Q: What chemical problem does this site on a bacterial dinitrogenase iron-molybdenum cofactor biosynthesis domain-containing protein pose for a nanobody?

A: It mixes greasy isoleucines and leucines with charged side chains and exposed backbone. A binder has to cover the nonpolar parts without leaving polar groups short of partners. All structures and changes in binding here come from computation, not measurement.

Q: The target sequence is: MDKIALIRIAVPTNDEVNIFPKMLGMADKMFIYEINEVQIKLIEKRNNPYAKTQQHLKTLDVYELLHDCEIIISAHIGKKGIQRLQERGVKLMYKKGNIQKALQDIL

The starting nanobody, our first reference, is: EVQLVESGGGLVQAGGSLRLSCVASGITISNGLKAWYRQPPGNERDWVATILDPWTSYADSVKGRFTVSRDNAKNTLYLQMNSLEPEDTATYYCWDRKNQIWGQGTLVTVSS

Predicted complex (target, then binder):
Amino acid sequence: MDKIALIRIAVPTNDEVNIFPKMLGMADKMFIYEINEVQIKLIEKRNNPYAKTQQHLKTLDVYELLHDCEIIISAHIGKKGIQRLQERGVKLMYKKGNIQKALQDIL
Amino acid sequence: EVQLVESGGGLVQAGGSLRLSCVASGITISNGLKAWYRQPPGNERDWVATILDPWTSYADSVKGRFTVSRDNAKNTLYLQMNSLEPEDTATYYCWDRKNQIWGQGTLVTVSS
Repeated sequence: MDKIALIRIAVPTNDEVNIFPKMLGMADKMFIYEINEVQIKLIEKRNNPYAKTQQHLKTLDVYELLHDCEIIISAHIGKKGIQRLQERGVKLMYKKGNIQKALQDIL
Repeated sequence: EVQLVESGGGLVQAGGSLRLSCVASGITISNGLKAWYRQPPGNERDWVATILDPWTSYADSVKGRFTVSRDNAKNTLYLQMNSLEPEDTATYYCWDRKNQIWGQGTLVTVSS
């Protein structure tokens, strides 16, 4: 019996309502969503321990934080982060504003 | 107004190949998540493949044999099915998540 594939989407946020408006690695939290046929379900509010870390290290550390996600929705992602994430097959989607609106628009 | 129409089904020998098409109207095929499902005779509808370009995912039972793709110029979703087995016999449906719309289906029969 084949089951629907679950797609995991990471969204950086500080206020828990909007996509964090600056670089992905600076956000305090990463909301992790799982997608099925009908629902988009928030399964985890993952803390970003690297939010205040030295900027030259943030993208690599964030990649490890989000290793289980297929899609990242963010307002900004650093140049080296873009290359590394794309090399691993992660889909990067640039959006600003409300998280729920962005998820509805993309999916 | 929004419509998905599958085609390309038919009878094929085991080990053979078949390409299904799903032509969209009223929506743009590249917009949002699309999927293929199948319903074997007398059974529930099972998930086959998902595409949110360029990301794709497949059910374990079809990995390595089936490929989902899009042709934006033709507003069409494809399912390339290789190394077909009798257990692949089913009515195949394309599905648009955003509008929650199914096609009418196309029957694939794989003979021994």

Numbering runs sequentially along each chain. The first step is L52Q/R97Y. What do the original residues touch?

A: Binder L52, in CDR2, rests against target K91. R97, in CDR3, lies on target I35 and I40 and hydrogen-bonds to the backbone of N36 and Q39. Computed binding goes down sharply, with no reliable pose. Two contact points change at once, so neither can be singled out.

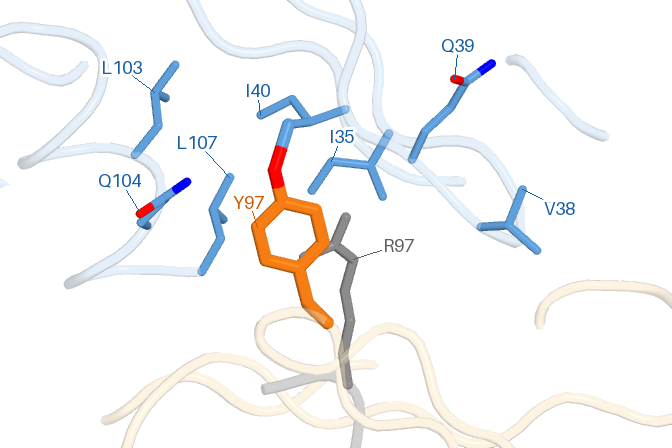
R97Y near target I35, I40 and L107, with the old side chain gray, the new one orange and target residues blue. Throughout, dashed lines are the polar contacts of just the one model drawn; some don't hold up in repeat predictions, and the text doesn't count them.

Q: What about G32S/R97W?

A: G32, in CDR1, only grazes target I106 and L107, while R97 holds the I35 and I40 patch. The pair is expected to reduce affinity greatly, and no placement is convincing. Glycine allows backbone shapes that other residues resist, so serine may disturb the loop, though this is not isolated.

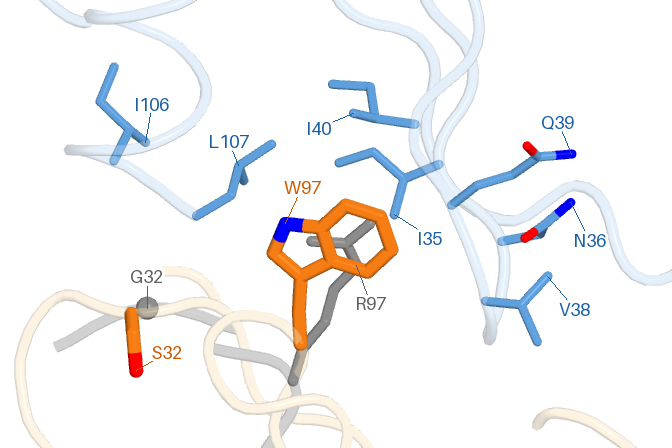
R97W and G32S with target I35, I40, I106 and L107.

Q: And G32F/L52Q?

A: These replace the glycine beside target I106 and L107 and the leucine on target K91. Computed binding falls steeply, leaving no trustworthy pose. A ring may overcrowd the glycine's spot, and a polar amide may be a poor substitute for leucine.

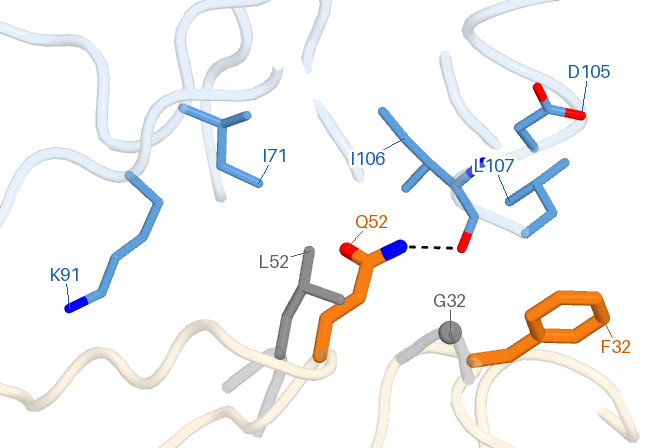
L52Q and G32F with target K91, I106 and L107.

Q: How does L33A/W55F fare?

A: L33, in CDR1, makes a backbone-to-backbone hydrogen bond with target L107, and W55, in CDR2, leans on target I7 and E70. A large reduction in affinity is expected, and the complex is poorly defined. Alanine retains the bonding atoms, but leucine's bulk might help position them. The two effects cannot be separated here.

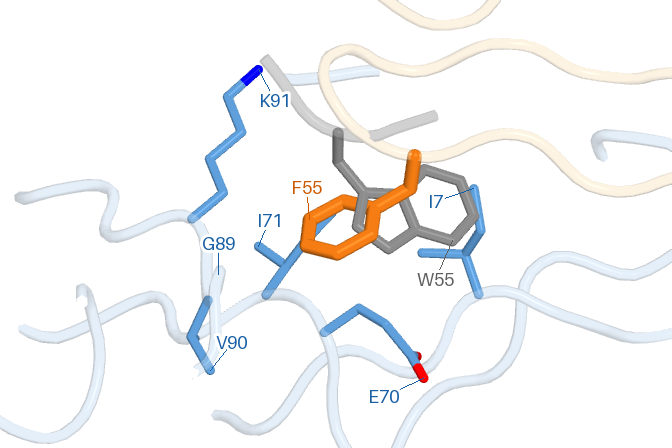
W55F beside target I7, E70 and K91.

Q: What happens with G32A/S57D?

A: G32 skims target I106 and L107, and S57, in CDR2, has no lasting contact. Computed binding goes down. A32 still skims the same residues, D57 brushes target A5, and W55 reaches target K91. However, binder Y37 stops packing against target E37, and K98 loses its hydrogen bond to the target's D105 backbone. These losses elsewhere suggest a small shift in fit.

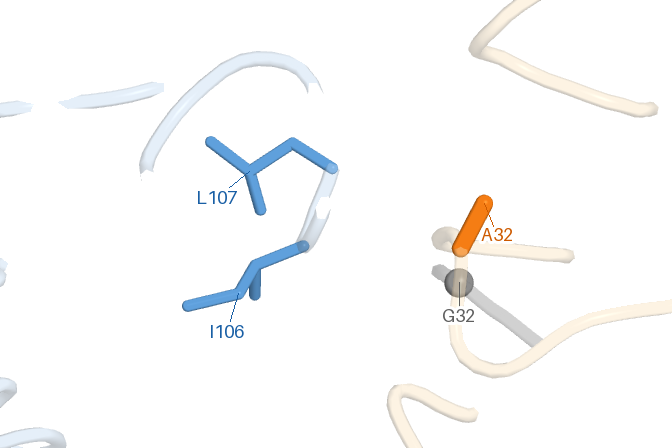
G32A next to target I106 and L107.

Q: What does R97E/Q100I do?

A: Both residues belong to CDR3 and bond to target backbone, R97 at N36 and Q39, and Q100 at E37. This step is expected to reduce affinity severely, and it yields no dependable pose. Isoleucine's side chain cannot hydrogen-bond, and glutamate may be unwelcome near backbone carbonyls and the target's acidic E37.

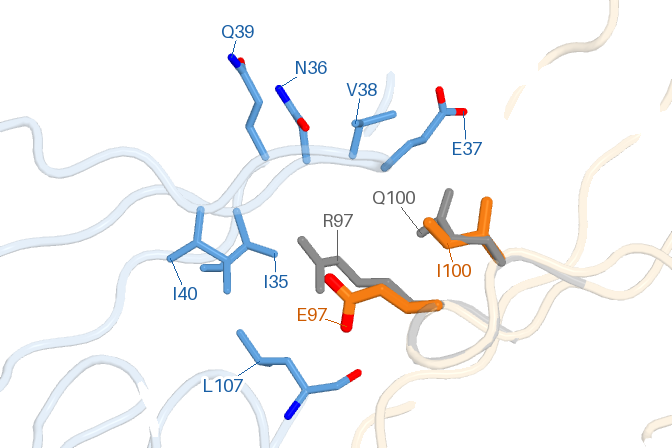
R97E and Q100I, overlaid on the reference pose, with target I35, E37 and I40.

Q: And L52I/K98R?

A: L52 contacts target K91. K98, in CDR3, bonds to the target's D105 backbone and rests on L107. Computed binding stays about level, so the reference stands. I52 now meets target I106, R98 bonds to the backbone of target Q104 and D105, and W55 picks up target K91. Both swaps preserve side-chain character and seem merely to trade contacts.

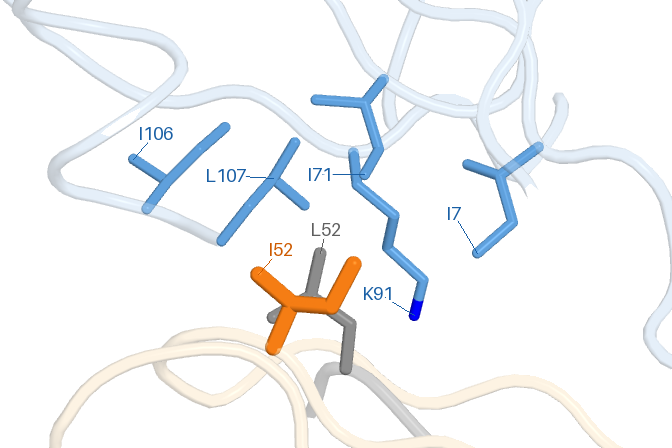
L52I among target I7, K91 and I106.

Q: What follows from L33N/R97D?

A: L33 pairs with the backbone of target L107, and R97 covers target I35 and I40. Computed binding drops far, with no credible arrangement. Short, polar side chains probably cover this greasy region poorly, though their separate costs are unknown.

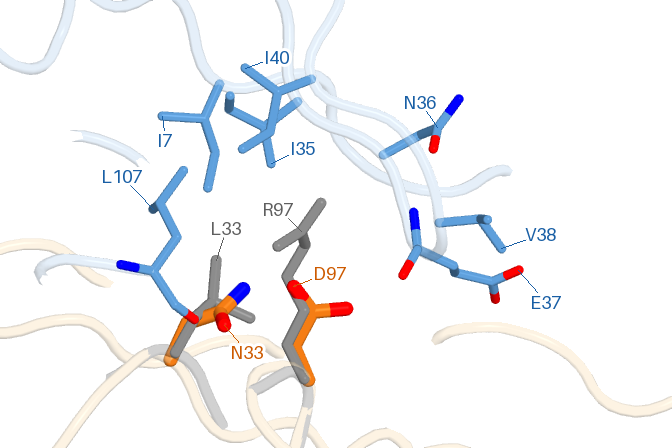
R97D and L33N, overlaid on the reference pose, with target I35, I40 and L107.

Q: How about L52I/S57D?

A: L52 sits on target K91, while S57 has no regular partner. Little change in affinity is expected, and neither mutation is kept. I52 lightly touches target I7, I71, I106 and L107, and D57 brushes A5. Framework W47 gains packing and a backbone hydrogen bond with target D2. Since S57D is tolerated here, G32A looks the likelier cause of the decline with G32A/S57D.

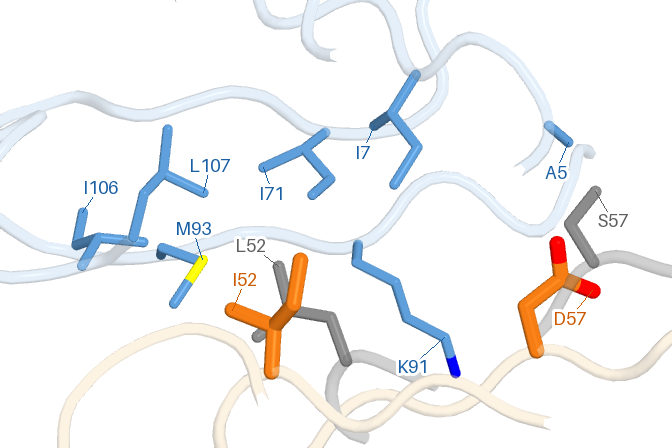
L52I and S57D with target A5, I7, I71 and I106.

Q: What does G32A/S57P give?

A: Neither original makes much contact: G32 grazes target I106 and L107, and S57 touches nothing consistently. Computed binding goes down, and the pose is uncertain. Proline may constrain CDR2, but the recurring losses when G32 changes suggest that glycine matters for loop shape or clearance.

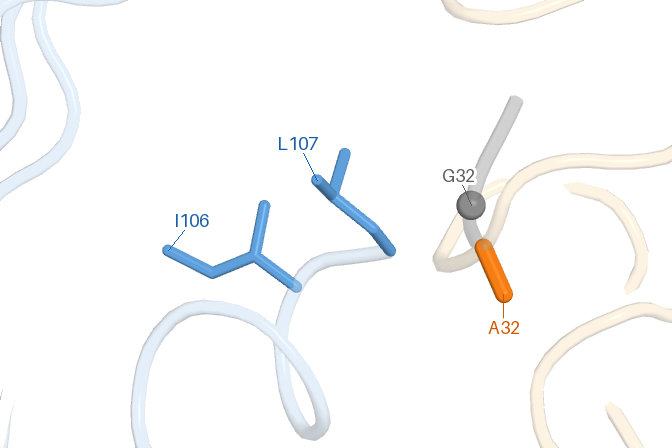
G32A alongside target I106 and L107.

Q: And L33Q/A59Y?

A: L33 has its backbone bond to target L107, and A59, in CDR2, lies against target D2. The combination is expected to reduce affinity. Q33 loses that bond and only brushes target I7, I35 and L107, while Y59 settles on target K3. Glutamine plausibly suits those nonpolar neighbors less well than leucine, although Y59 may contribute.

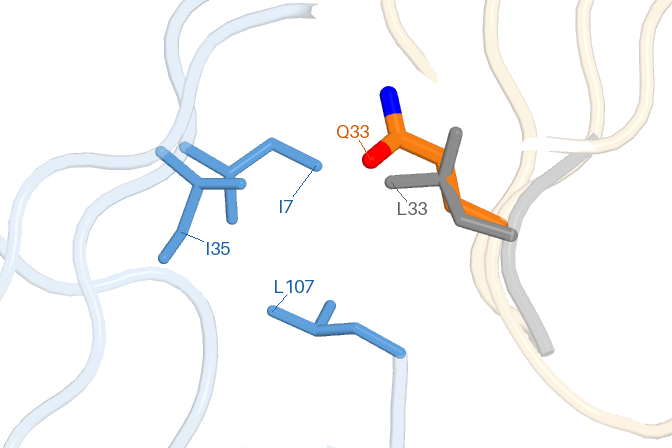
Q33, from L33Q, near target I7, I35 and L107.

Q: What about P54D/W55F?

A: P54, in CDR2, rests on target K91, and W55 on target I7 and E70. Computed binding goes up, and this becomes the reference. D54 keeps the packing and adds a salt bridge to K91. Binder D53 also packs and forms a salt bridge there, replacing its backbone hydrogen bond. F55 covers target I7, E70 and K91, and L52 reaches target I106, though R97 loses its bond to target Q39. Surrounding the lysine with acids probably helps, but the credit belongs to the pair. The result also casts suspicion on L33A in L33A/W55F.

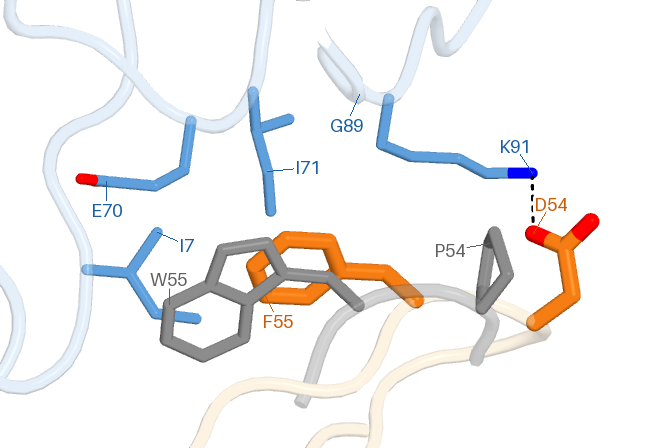
W55F and P54D with target I7, E70 and K91.

Q: What does N31E/R97Y do to that design?

A: N31, in CDR1, just reaches target D105, and R97 lies on target I35 and I40. Computed binding is essentially unchanged, so both are left behind. E31 has no steady partner. Y97 spreads over target I35, Q39, I40 and L107 and bonds to the I40 backbone. L33 gains packing on target I35 and L107, but K98 loses its hold on target D105 and L107. Gains and losses may cancel. A ring can evidently fit at 97, which points toward L52Q in the first step, though the background differs.

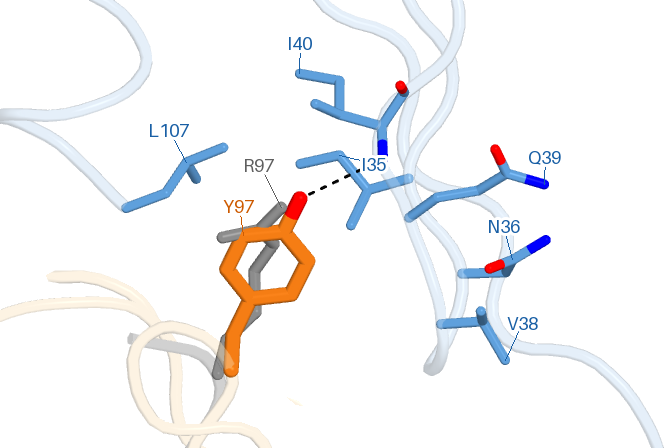
R97Y with target I35, Q39, I40 and L107.

Q: And L33W/F55S?

A: L33 supplies the backbone bond to target L107, and F55 covers target I7, E70 and K91. Affinity is expected to fall greatly, and no clear pose emerges. Serine gives up the ring's surface, and tryptophan may be too large at 33. Either could be responsible.

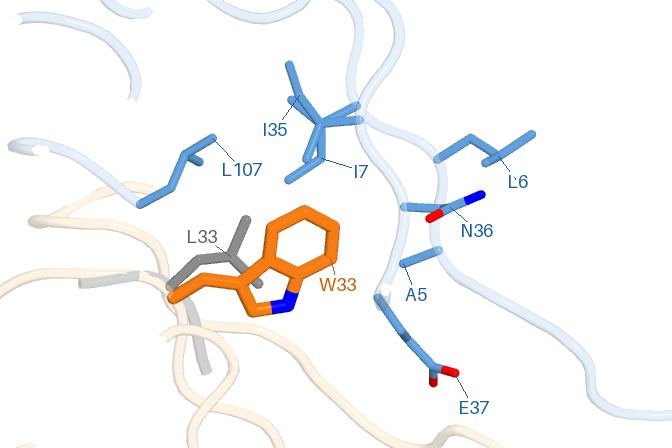
L33W near target I7, I35 and L107.

Q: How does S57K/R97W turn out?

A: S57 lacks a stable contact, and R97 rests on target I35 and I40. Together the mutations are expected to enhance affinity, and both enter the reference. K57 packs against target E70, forms a salt bridge with it and bonds to the A5 backbone. W97 covers target I35, E37, Q39, I40 and L107 and bonds to the backbone of N36 and E37. L52 adds target M93, while K98 loses its bond to target D105. Lysine's reach and charge, and tryptophan's broad ring with its NH donor, both seem well matched, but their shares are unknown. G32S now looks the more suspect half of G32S/R97W.

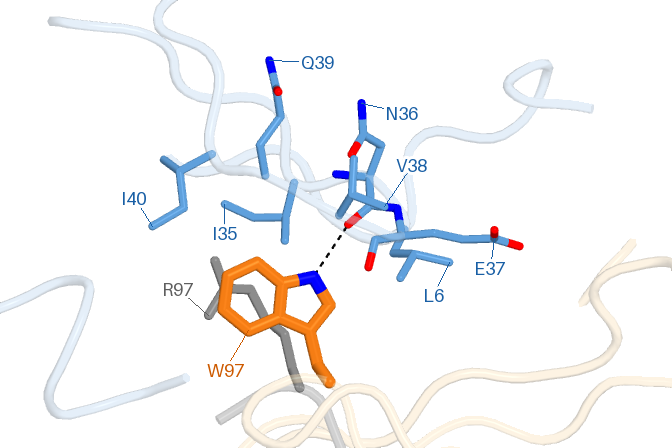
R97W with target I35, N36, E37, Q39 and I40.

Q: What about G32P/L52R?

A: G32 grazes target I106 and L107, and L52 nestles among target I7, M93 and I106. Computed binding goes down steeply, and the nanobody docks differently. P32 meets target R88. R52 packs on target R8, D68 and E70, bonds to the L6 and D68 backbone and forms a salt bridge with E70, but lies close to R8's like charge. A rigid proline and a charge in a greasy spot probably spoil the original fit. The reference stays.

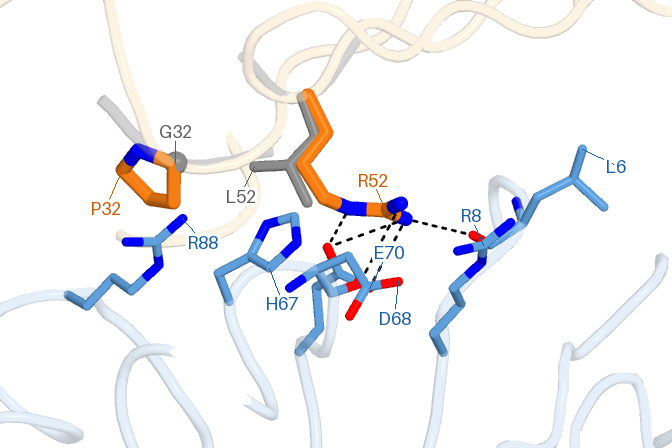
L52R and G32P with target R8, D68, E70 and R88, the reference overlaid on the variant's pose.

Q: Which design is best overall?

A: It carries P54D/W55F/S57K/R97W. Its computed binding is far above the start's, with moderate confidence in the interface. Its sequence is: EVQLVESGGGLVQAGGSLRLSCVASGITISNGLKAWYRQPPGNERDWVATILDDFTKYADSVKGRFTVSRDNAKNTLYLQMNSLEPEDTATYYCWDWKNQIWGQGTLVTVSS

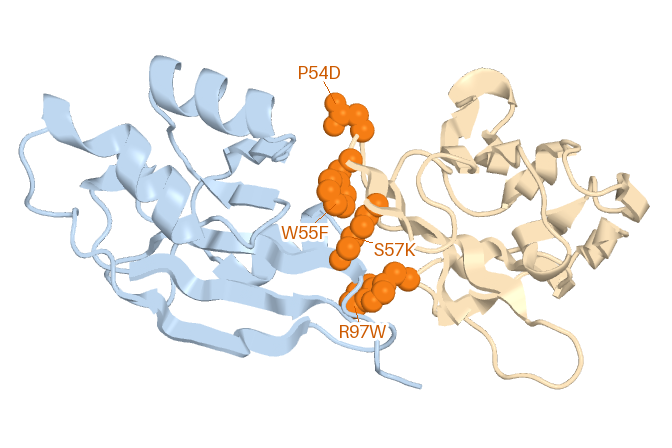
The final complex, with the target pale blue, the binder pale orange and the side chains that differ from the start as orange spheres.

Q: So what does this target want from a binder?

A: The predictions favor nonpolar cover flanked by matched charges. Target I35, I40 and L107 suit a broad side chain at binder 97 that can also hydrogen-bond to backbone, with tryptophan in the best design. Leucine at 33 meets target I7 and L107, an aliphatic residue at 52 faces I106, and a ring at 55 covers I7, E70, I71 and K91. Aspartates at 53 and 54 pair with target K91, and lysine at 57 with target E70. Binder Y37 and Q100 hydrogen-bond to target E37.

The predictions argue against replacing G32 or L33, placing polar or charged residues at 52, putting acids at 97, or removing the ring at 55. Because the mutations all come in pairs, each of these single-position preferences is an inference.